# Nanobody variants against a bacterial polymerase nucleotidyl transferase domain-containing protein

The target was a polymerase nucleotidyl transferase domain-containing protein from bacteria.

Target sequence: MRKEEVLALLRSRWPELCALGVAELYLFGSLARGEARPRSDVDLLVAFATPPGFEGYWRVKEFLESLLGRPVDLVMKGALKPWAVSEVLGEAVRVA

Starting nanobody, numbered sequentially along the chain: DVQLVESGGGLVQPGGSLRLSCAASGRTFSEYNMGWFRQAPGKEREFIGAILSSGDDTYYAVSEKGRFTISRDNSKNTLYLQMNSLRPEDTAVYYCAAEGGKSKGNVADFFDYWGQGTLVTVSS

Predicted structure:
Amino acid sequence: MRKEEVLALLRSRWPELCALGVAELYLFGSLARGEARPRSDVDLLVAFATPPGFEGYWRVKEFLESLLGRPVDLVMKGALKPWAVSEVLGEAVRVA
Amino acid sequence: DVQLVESGGGLVQPGGSLRLSCAASGRTFSEYNMGWFRQAPGKEREFIGAILSSGDDTYYAVSEKGRFTISRDNSKNTLYLQMNSLRPEDTAVYYCAAEGGKSKGNVADFFDYWGQGTLVTVSS
Repeated sequence: MRKEEVLALLRSRWPELCALGVAELYLFGSLARGEARPRSDVDLLVAFATPPGFEGYWRVKEFLESLLGRPVDLVMKGALKPWAVSEVLGEAVRVA
Repeated sequence: DVQLVESGGGLVQPGGSLRLSCAASGRTFSEYNMGWFRQAPGKEREFIGAILSSGDDTYYAVSEKGRFTISRDNSKNTLYLQMNSLRPEDTAVYYCAAEGGKSKGNVADFFDYWGQGTLVTVSS
């Protein structure tokens, strides 16, 4: 699945993601760089409008995996380690 | 704040069943969302599933759906994991865990309180 296809699909379901508590969503990693293989995991960075707890996080992860038909590495934006922040944010593509 | 002790592990044959218990003490058990995890030798810790404080909602990792059932009895401060149709690949140390108030990066990071684990061995 190409970067543009992933972005279009995520954007088409943005209202549902918002209903699940998502405030910001970004594509990063190999897919954002255009280097993904056909079976690559999808790396997504998320910020929630309010702290989600386990249930809120898991519901979004399940929704995304169902939508994309493959594993999603879902990372909380606030949980990025200092050494990863500039690298991840430098390549990240905002979904909406 | 809450202390967790797993029990019920042991040796079981493939195809068998086992029920694990997690006894909670300290703070009020009924306030916590609870999870089960496992760690096989040489592997990273794996999420099995979770149950909310109300006992009404359960969530499972896709790979464990249909074989494992999580339940809780808030009157006994006890969390349970029923495991059926056990396979050698289910051999691991099993941990119960309680959700803390912090939001973090991955599934395990939502759980601040952990038991010491109970060993389950599935072997003929």

Every structure and binding outcome here was computed, not measured.

## CDR3 around target Phe54

Round 1 changed binder glutamate 99 to tryptophan. Glu99, in CDR3, had rested against target Phe54 and hydrogen-bonded to its backbone. The binder with this edit was predicted to underperform the running best, which remained the starting design. No reliable pose emerged. Tryptophan probably cost the hydrogen bond, since its ring cannot replace a carboxylate as an acceptor.

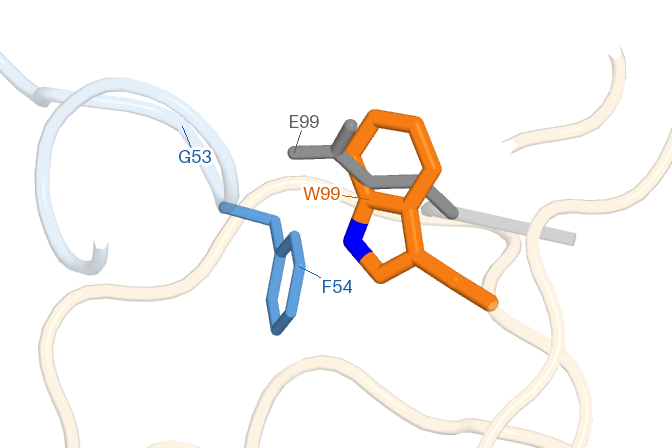
Glutamate 99 to tryptophan near target Gly53 and Phe54, with the old side chain gray, the new one orange and the target residues blue. The close-ups each come from a single predicted structure, whose polar contacts are dashed; only those that persist from model to model count as bonds in the text.

Round 2 changed binder phenylalanine 110 to tryptophan. This CDR3 ring had lain against target Gly53, Phe54 and Tyr57. Against the running best, predicted binding was logged as about equivalent, and the edit was not kept. Trp110 retained those contacts and reached target Met76, while binder Val107 gained a backbone hydrogen bond to target Tyr57 and contact with Lys61. However, target Phe54 lost its contact with binder Tyr59 and its hydrogen bond to Glu99, so gains and losses may have cancelled.

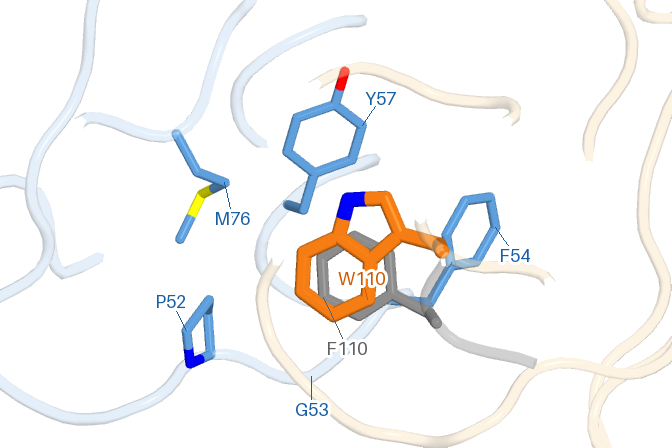
Phenylalanine 110 to tryptophan among target Pro52, Gly53, Phe54, Tyr57 and Met76.

## CDR3 along the target's Pro51–Gly53 loop

Round 3 changed binder lysine 102 to proline. Lys102 had made no lasting contact with the target. Predicted affinity improved over the running best, and the edit was carried forward. Pro102 settled against target Pro51, as did binder Lys104. Target Pro52 gained a backbone-to-backbone hydrogen bond with binder Ser103 and contact with Phe110. Proline restricts backbone rotation, so it may have held CDR3 in a shape that matched the target loop.

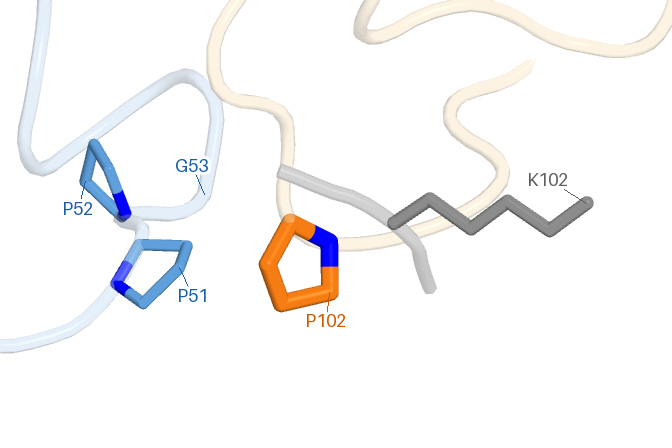
Lysine 102 to proline beside target Pro51, Pro52 and Gly53, with the old binder laid onto the new pose.

Round 4 changed binder serine 103 to phenylalanine. The backbone of Ser103 had hydrogen-bonded to that of target Pro52. Following the edit, the modelled complex showed severely impaired binding, and serine stayed. The pose was uncertain. Although the bond did not involve the side chain, a bulky ring may have kept the two backbones apart.

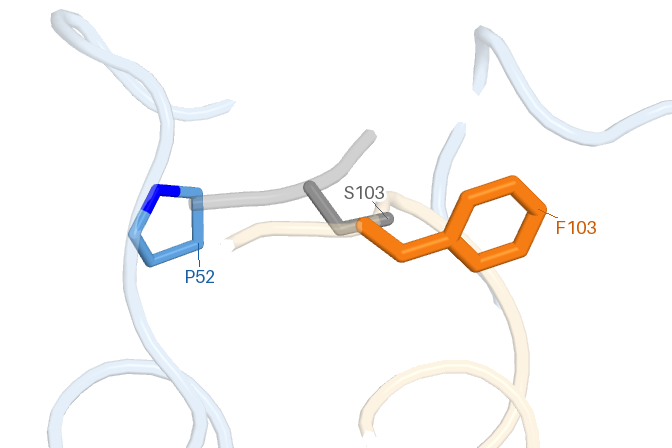
Serine 103 to phenylalanine beside target Pro52.

Round 5 changed binder phenylalanine 110 to isoleucine. In the running best, Phe110 touched target Pro52, Gly53, Phe54, Tyr57 and Met76. Introduced into this binder, isoleucine was a setback for predicted binding and was dropped. The variant could not be placed with confidence. A shorter, branched side chain probably could not cover the same surface as the flat ring.

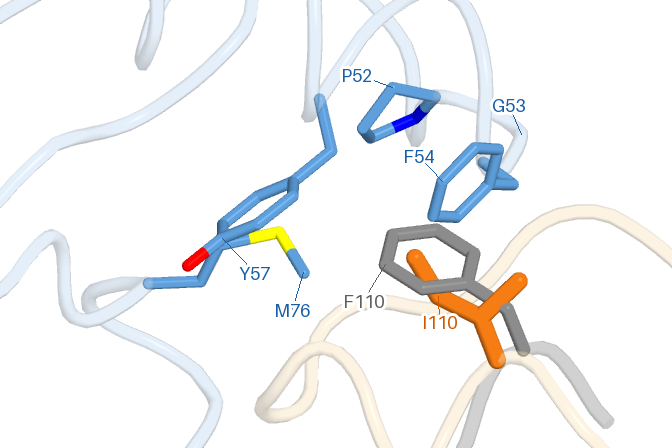
Phenylalanine 110 to isoleucine among target Pro52, Gly53, Phe54, Tyr57 and Met76.

Round 6 changed binder glycine 101 to tyrosine. Gly101 had no consistent target contact. Per the model, the edit probably lowered affinity, so glycine was retained. There was no dependable pose, and contacts did not explain the result. Glycine may have allowed a turn in CDR3 that tyrosine disfavored.

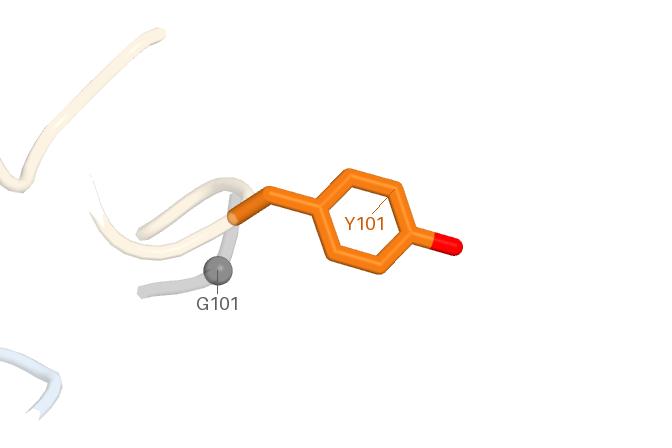
Glycine 101 to tyrosine, with no target residue close enough to be drawn.

Round 7 changed binder proline 102 to arginine. Pro102 had leaned on target Pro51. The binder with arginine was predicted to bind less well than the running best and was set aside. Arg102 found no stable partner. Binder Val107 gained contact with target Trp58, but the links that had arrived with proline disappeared: binder Ser103 and Phe110 to target Pro52, and binder Lys104 to target Pro51. This reversal supported the idea that proline organized its neighbors.

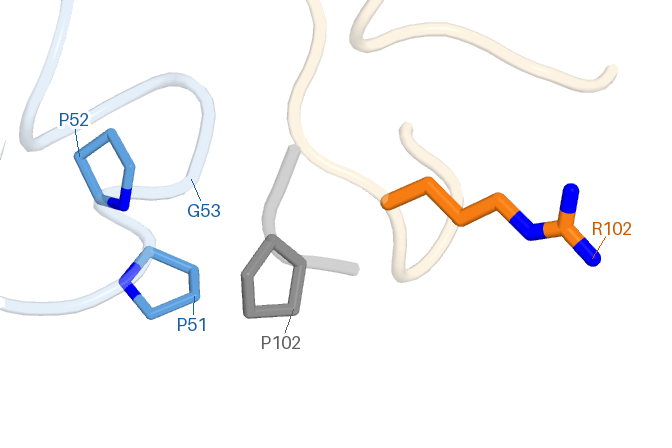
Proline 102 to arginine beside target Pro51, Pro52 and Gly53.

## The CDR3 tip near target Ala79 and Pro52

Round 8 changed binder asparagine 106 to isoleucine. Asn106 had only grazed target Ala79. Against the running best, computed binding was logged as better, and Ile106 was carried forward alongside Pro102. Isoleucine also only brushed Ala79, so contacts did not account for the gain. A nonpolar side chain may have suited the alanine's methyl group, or its branching may have stiffened the loop.

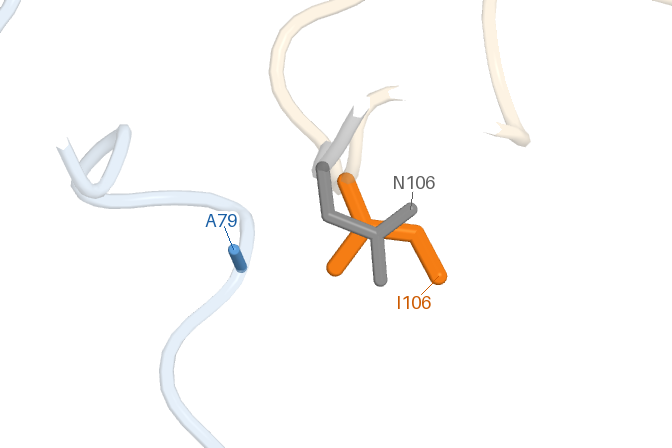
Asparagine 106 to isoleucine beside target Ala79.

Round 9 changed binder serine 103 to tyrosine. Ser103 had kept its backbone hydrogen bond with target Pro52. Predicted affinity declined steeply from the running best, and the edit was discarded. No trustworthy pose was obtained. Tyrosine fared like phenylalanine despite having a hydroxyl, as serine does, which suggested that bulk was the difficulty.

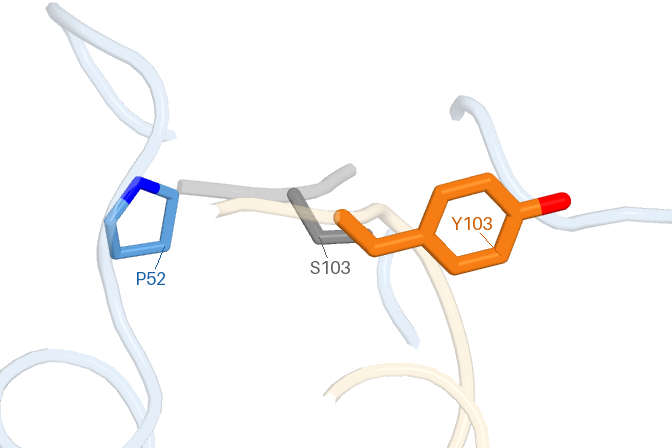
Serine 103 to tyrosine beside target Pro52.

## The aromatic pair in CDR3

Round 10 changed binder phenylalanine 110 to leucine. The ring had spanned target Pro52, Gly53, Phe54, Tyr57 and Met76. Following the edit, the complex showed much weaker predicted binding, and Phe110 stayed. The new contacts could not be assigned. As with isoleucine, hydrophobic character alone seemed insufficient for this patch.

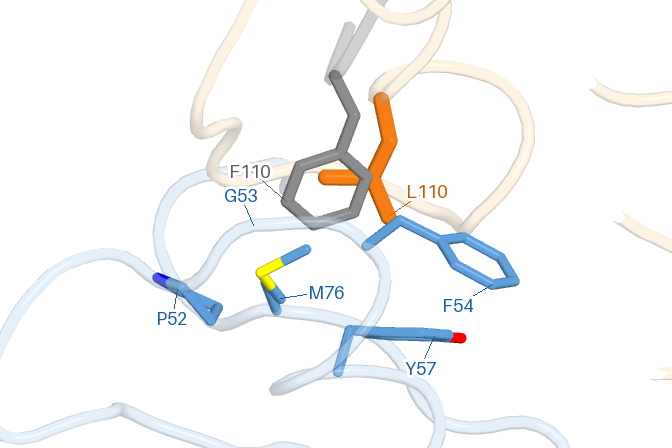
Phenylalanine 110 to leucine among target Pro52, Gly53, Phe54, Tyr57 and Met76.

Round 11 changed binder phenylalanine 110 to tryptophan at the same patch, now with Pro102 and Ile106 present. Introduced into this binder, the edit was a large setback for modelled binding and was not kept. It gave no reliable pose, although it had been roughly neutral in round 2. The closer fit of CDR3 along target Pro52 may have left less room for the larger ring, but the effects of Pro102 and Ile106 were not separated.

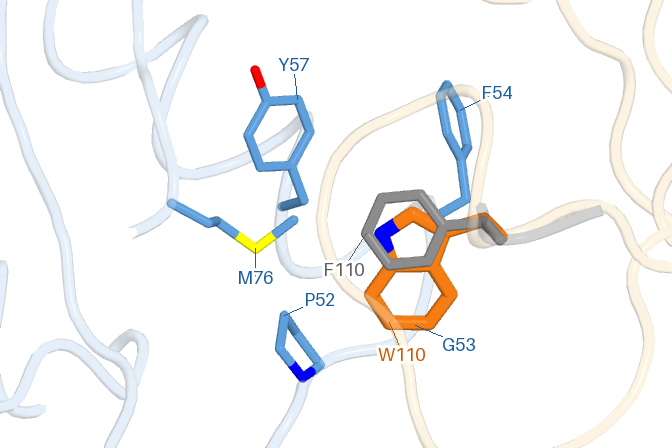
Phenylalanine 110 to tryptophan among target Pro52, Gly53, Phe54, Tyr57 and Met76, with the variant laid onto the earlier design's pose.

Round 12 changed binder phenylalanine 110 to valine, replacing the ring that bridged target Pro52, Gly53, Phe54, Tyr57 and Met76. Per the model, the edit probably lowered affinity sharply, and the running best stood. The pose was unresolved. Valine was likely too short to reach across this surface.

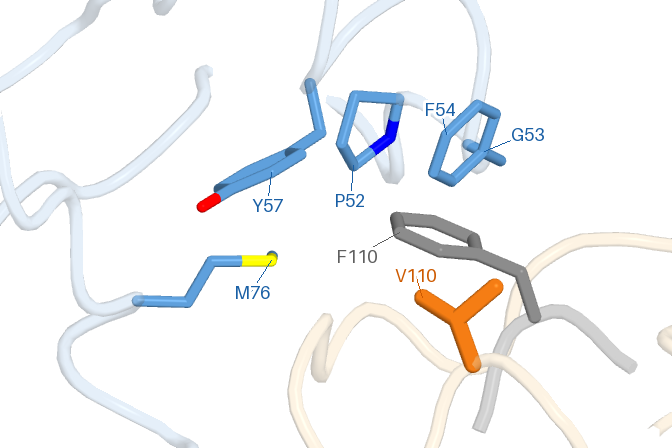
Phenylalanine 110 to valine among target Pro52, Gly53, Phe54, Tyr57 and Met76.

Round 13 changed binder phenylalanine 111 to alanine. Phe111 had touched only target Phe54. The binder with alanine was predicted to fall far short of the running best and was dropped. It could not be positioned reliably. Losing the ring probably removed one wall of the hydrophobic pocket around Phe54, and may also have loosened CDR3.

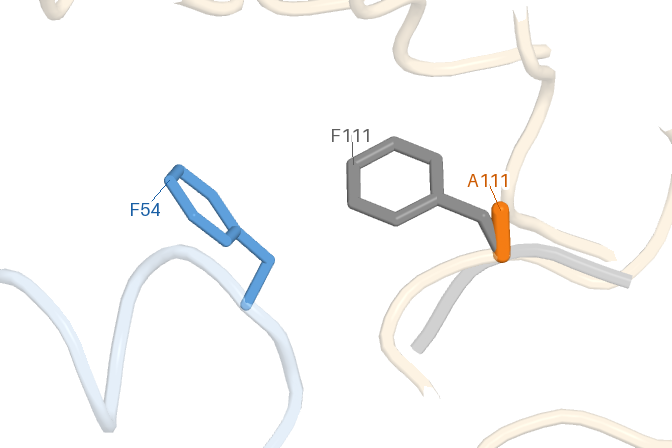
Phenylalanine 111 to alanine beside target Phe54, with the variant laid onto the earlier design's pose.

## CDR3 and the target's exposed backbone

Round 14 changed binder proline 102 to glutamate. Pro102 had sat against target Pro51. Against the running best, predicted binding was logged as worse, and proline stayed. Glu102 made no persistent contact. As with arginine, binder Val107 gained target Trp58, while binder Ser103, Lys104 and Phe110 lost their links to target Pro51 or Pro52. Opposite charges gave the same pattern, which pointed to the loss of proline as the cause.

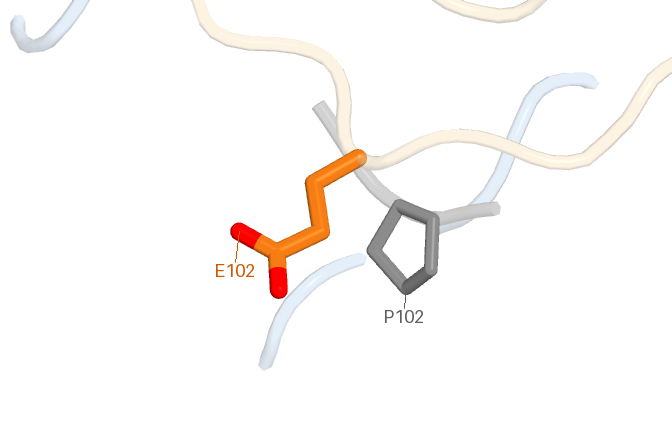
Proline 102 to glutamate, with the old binder laid onto the new pose and no target residue close enough to be drawn.

Round 15 changed binder glutamate 99 to aspartate. Glu99 had hydrogen-bonded to the backbone of target Phe54. Computed affinity showed a large decline from the running best, so glutamate was retained. No dependable pose emerged. Aspartate keeps the charge but is one methylene shorter, so its carboxylate may have been left within the interface without reaching its partner.

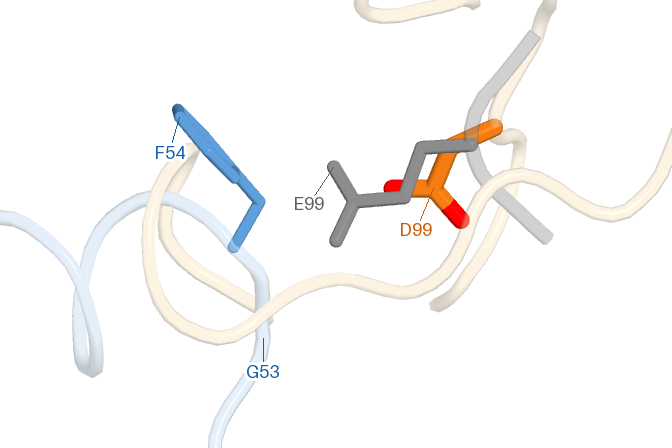
Glutamate 99 to aspartate near target Gly53 and Phe54, with the variant laid onto the earlier design's pose.

Round 16 changed binder lysine 104 to aspartate. Lys104 had touched target Pro51 and formed backbone-to-backbone hydrogen bonds with target Gly78 and Ala79. Following the edit, the modelled complex showed greatly improved binding, and the variant became the running best. Asp104 kept the hydrogen bonds and lost the Pro51 contact, so contacts alone did not explain the gain. Target Lys77 and Lys81 flank this stretch, and a negative side chain may have suited them better than another positive one.

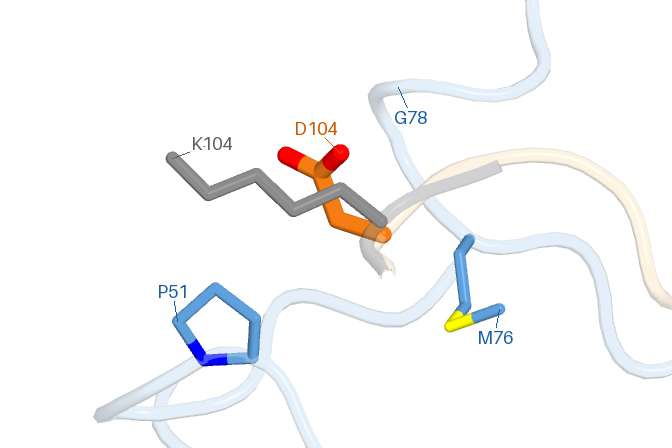
Lysine 104 to aspartate near target Pro51, Met76 and Gly78.

## The whole interface

The overall best design combined lysine 102 to proline, asparagine 106 to isoleucine and lysine 104 to aspartate. It was predicted to bind far better than the start, with a confidently modelled interface.

Final sequence: DVQLVESGGGLVQPGGSLRLSCAASGRTFSEYNMGWFRQAPGKEREFIGAILSSGDDTYYAVSEKGRFTISRDNSKNTLYLQMNSLRPEDTAVYYCAAEGGPSDGIVADFFDYWGQGTLVTVSS

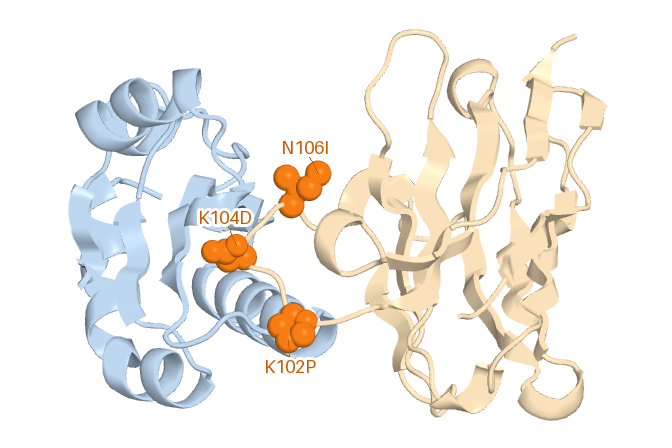
The whole final complex, with the target pale blue, the binder pale orange and the side chains that differ from the start as orange spheres.

The predictions favored a binder that surrounded target Phe54, here with framework Phe47, CDR2 Ala50 and Tyr59, and CDR3 Glu99, Val107, Phe110 and Phe111. Of those, only positions 99, 110 and 111 were varied. They favored a carboxylate with glutamate's reach at 99 and phenylalanine rings at 110 and 111.

Along the target's loops, the predictions favored a binder with flexible glycine at 101, rigid proline at 102, small serine at 103, acidic aspartate at 104 and nonpolar isoleucine at 106. They argued against aspartate or tryptophan at 99, bulky aromatics at 101 or 103, flexible charged residues at 102, lysine at 104 and alanine at 111. At 110 they disfavored every aliphatic side chain tried, and tryptophan too once Pro102 and Ile106 were in place.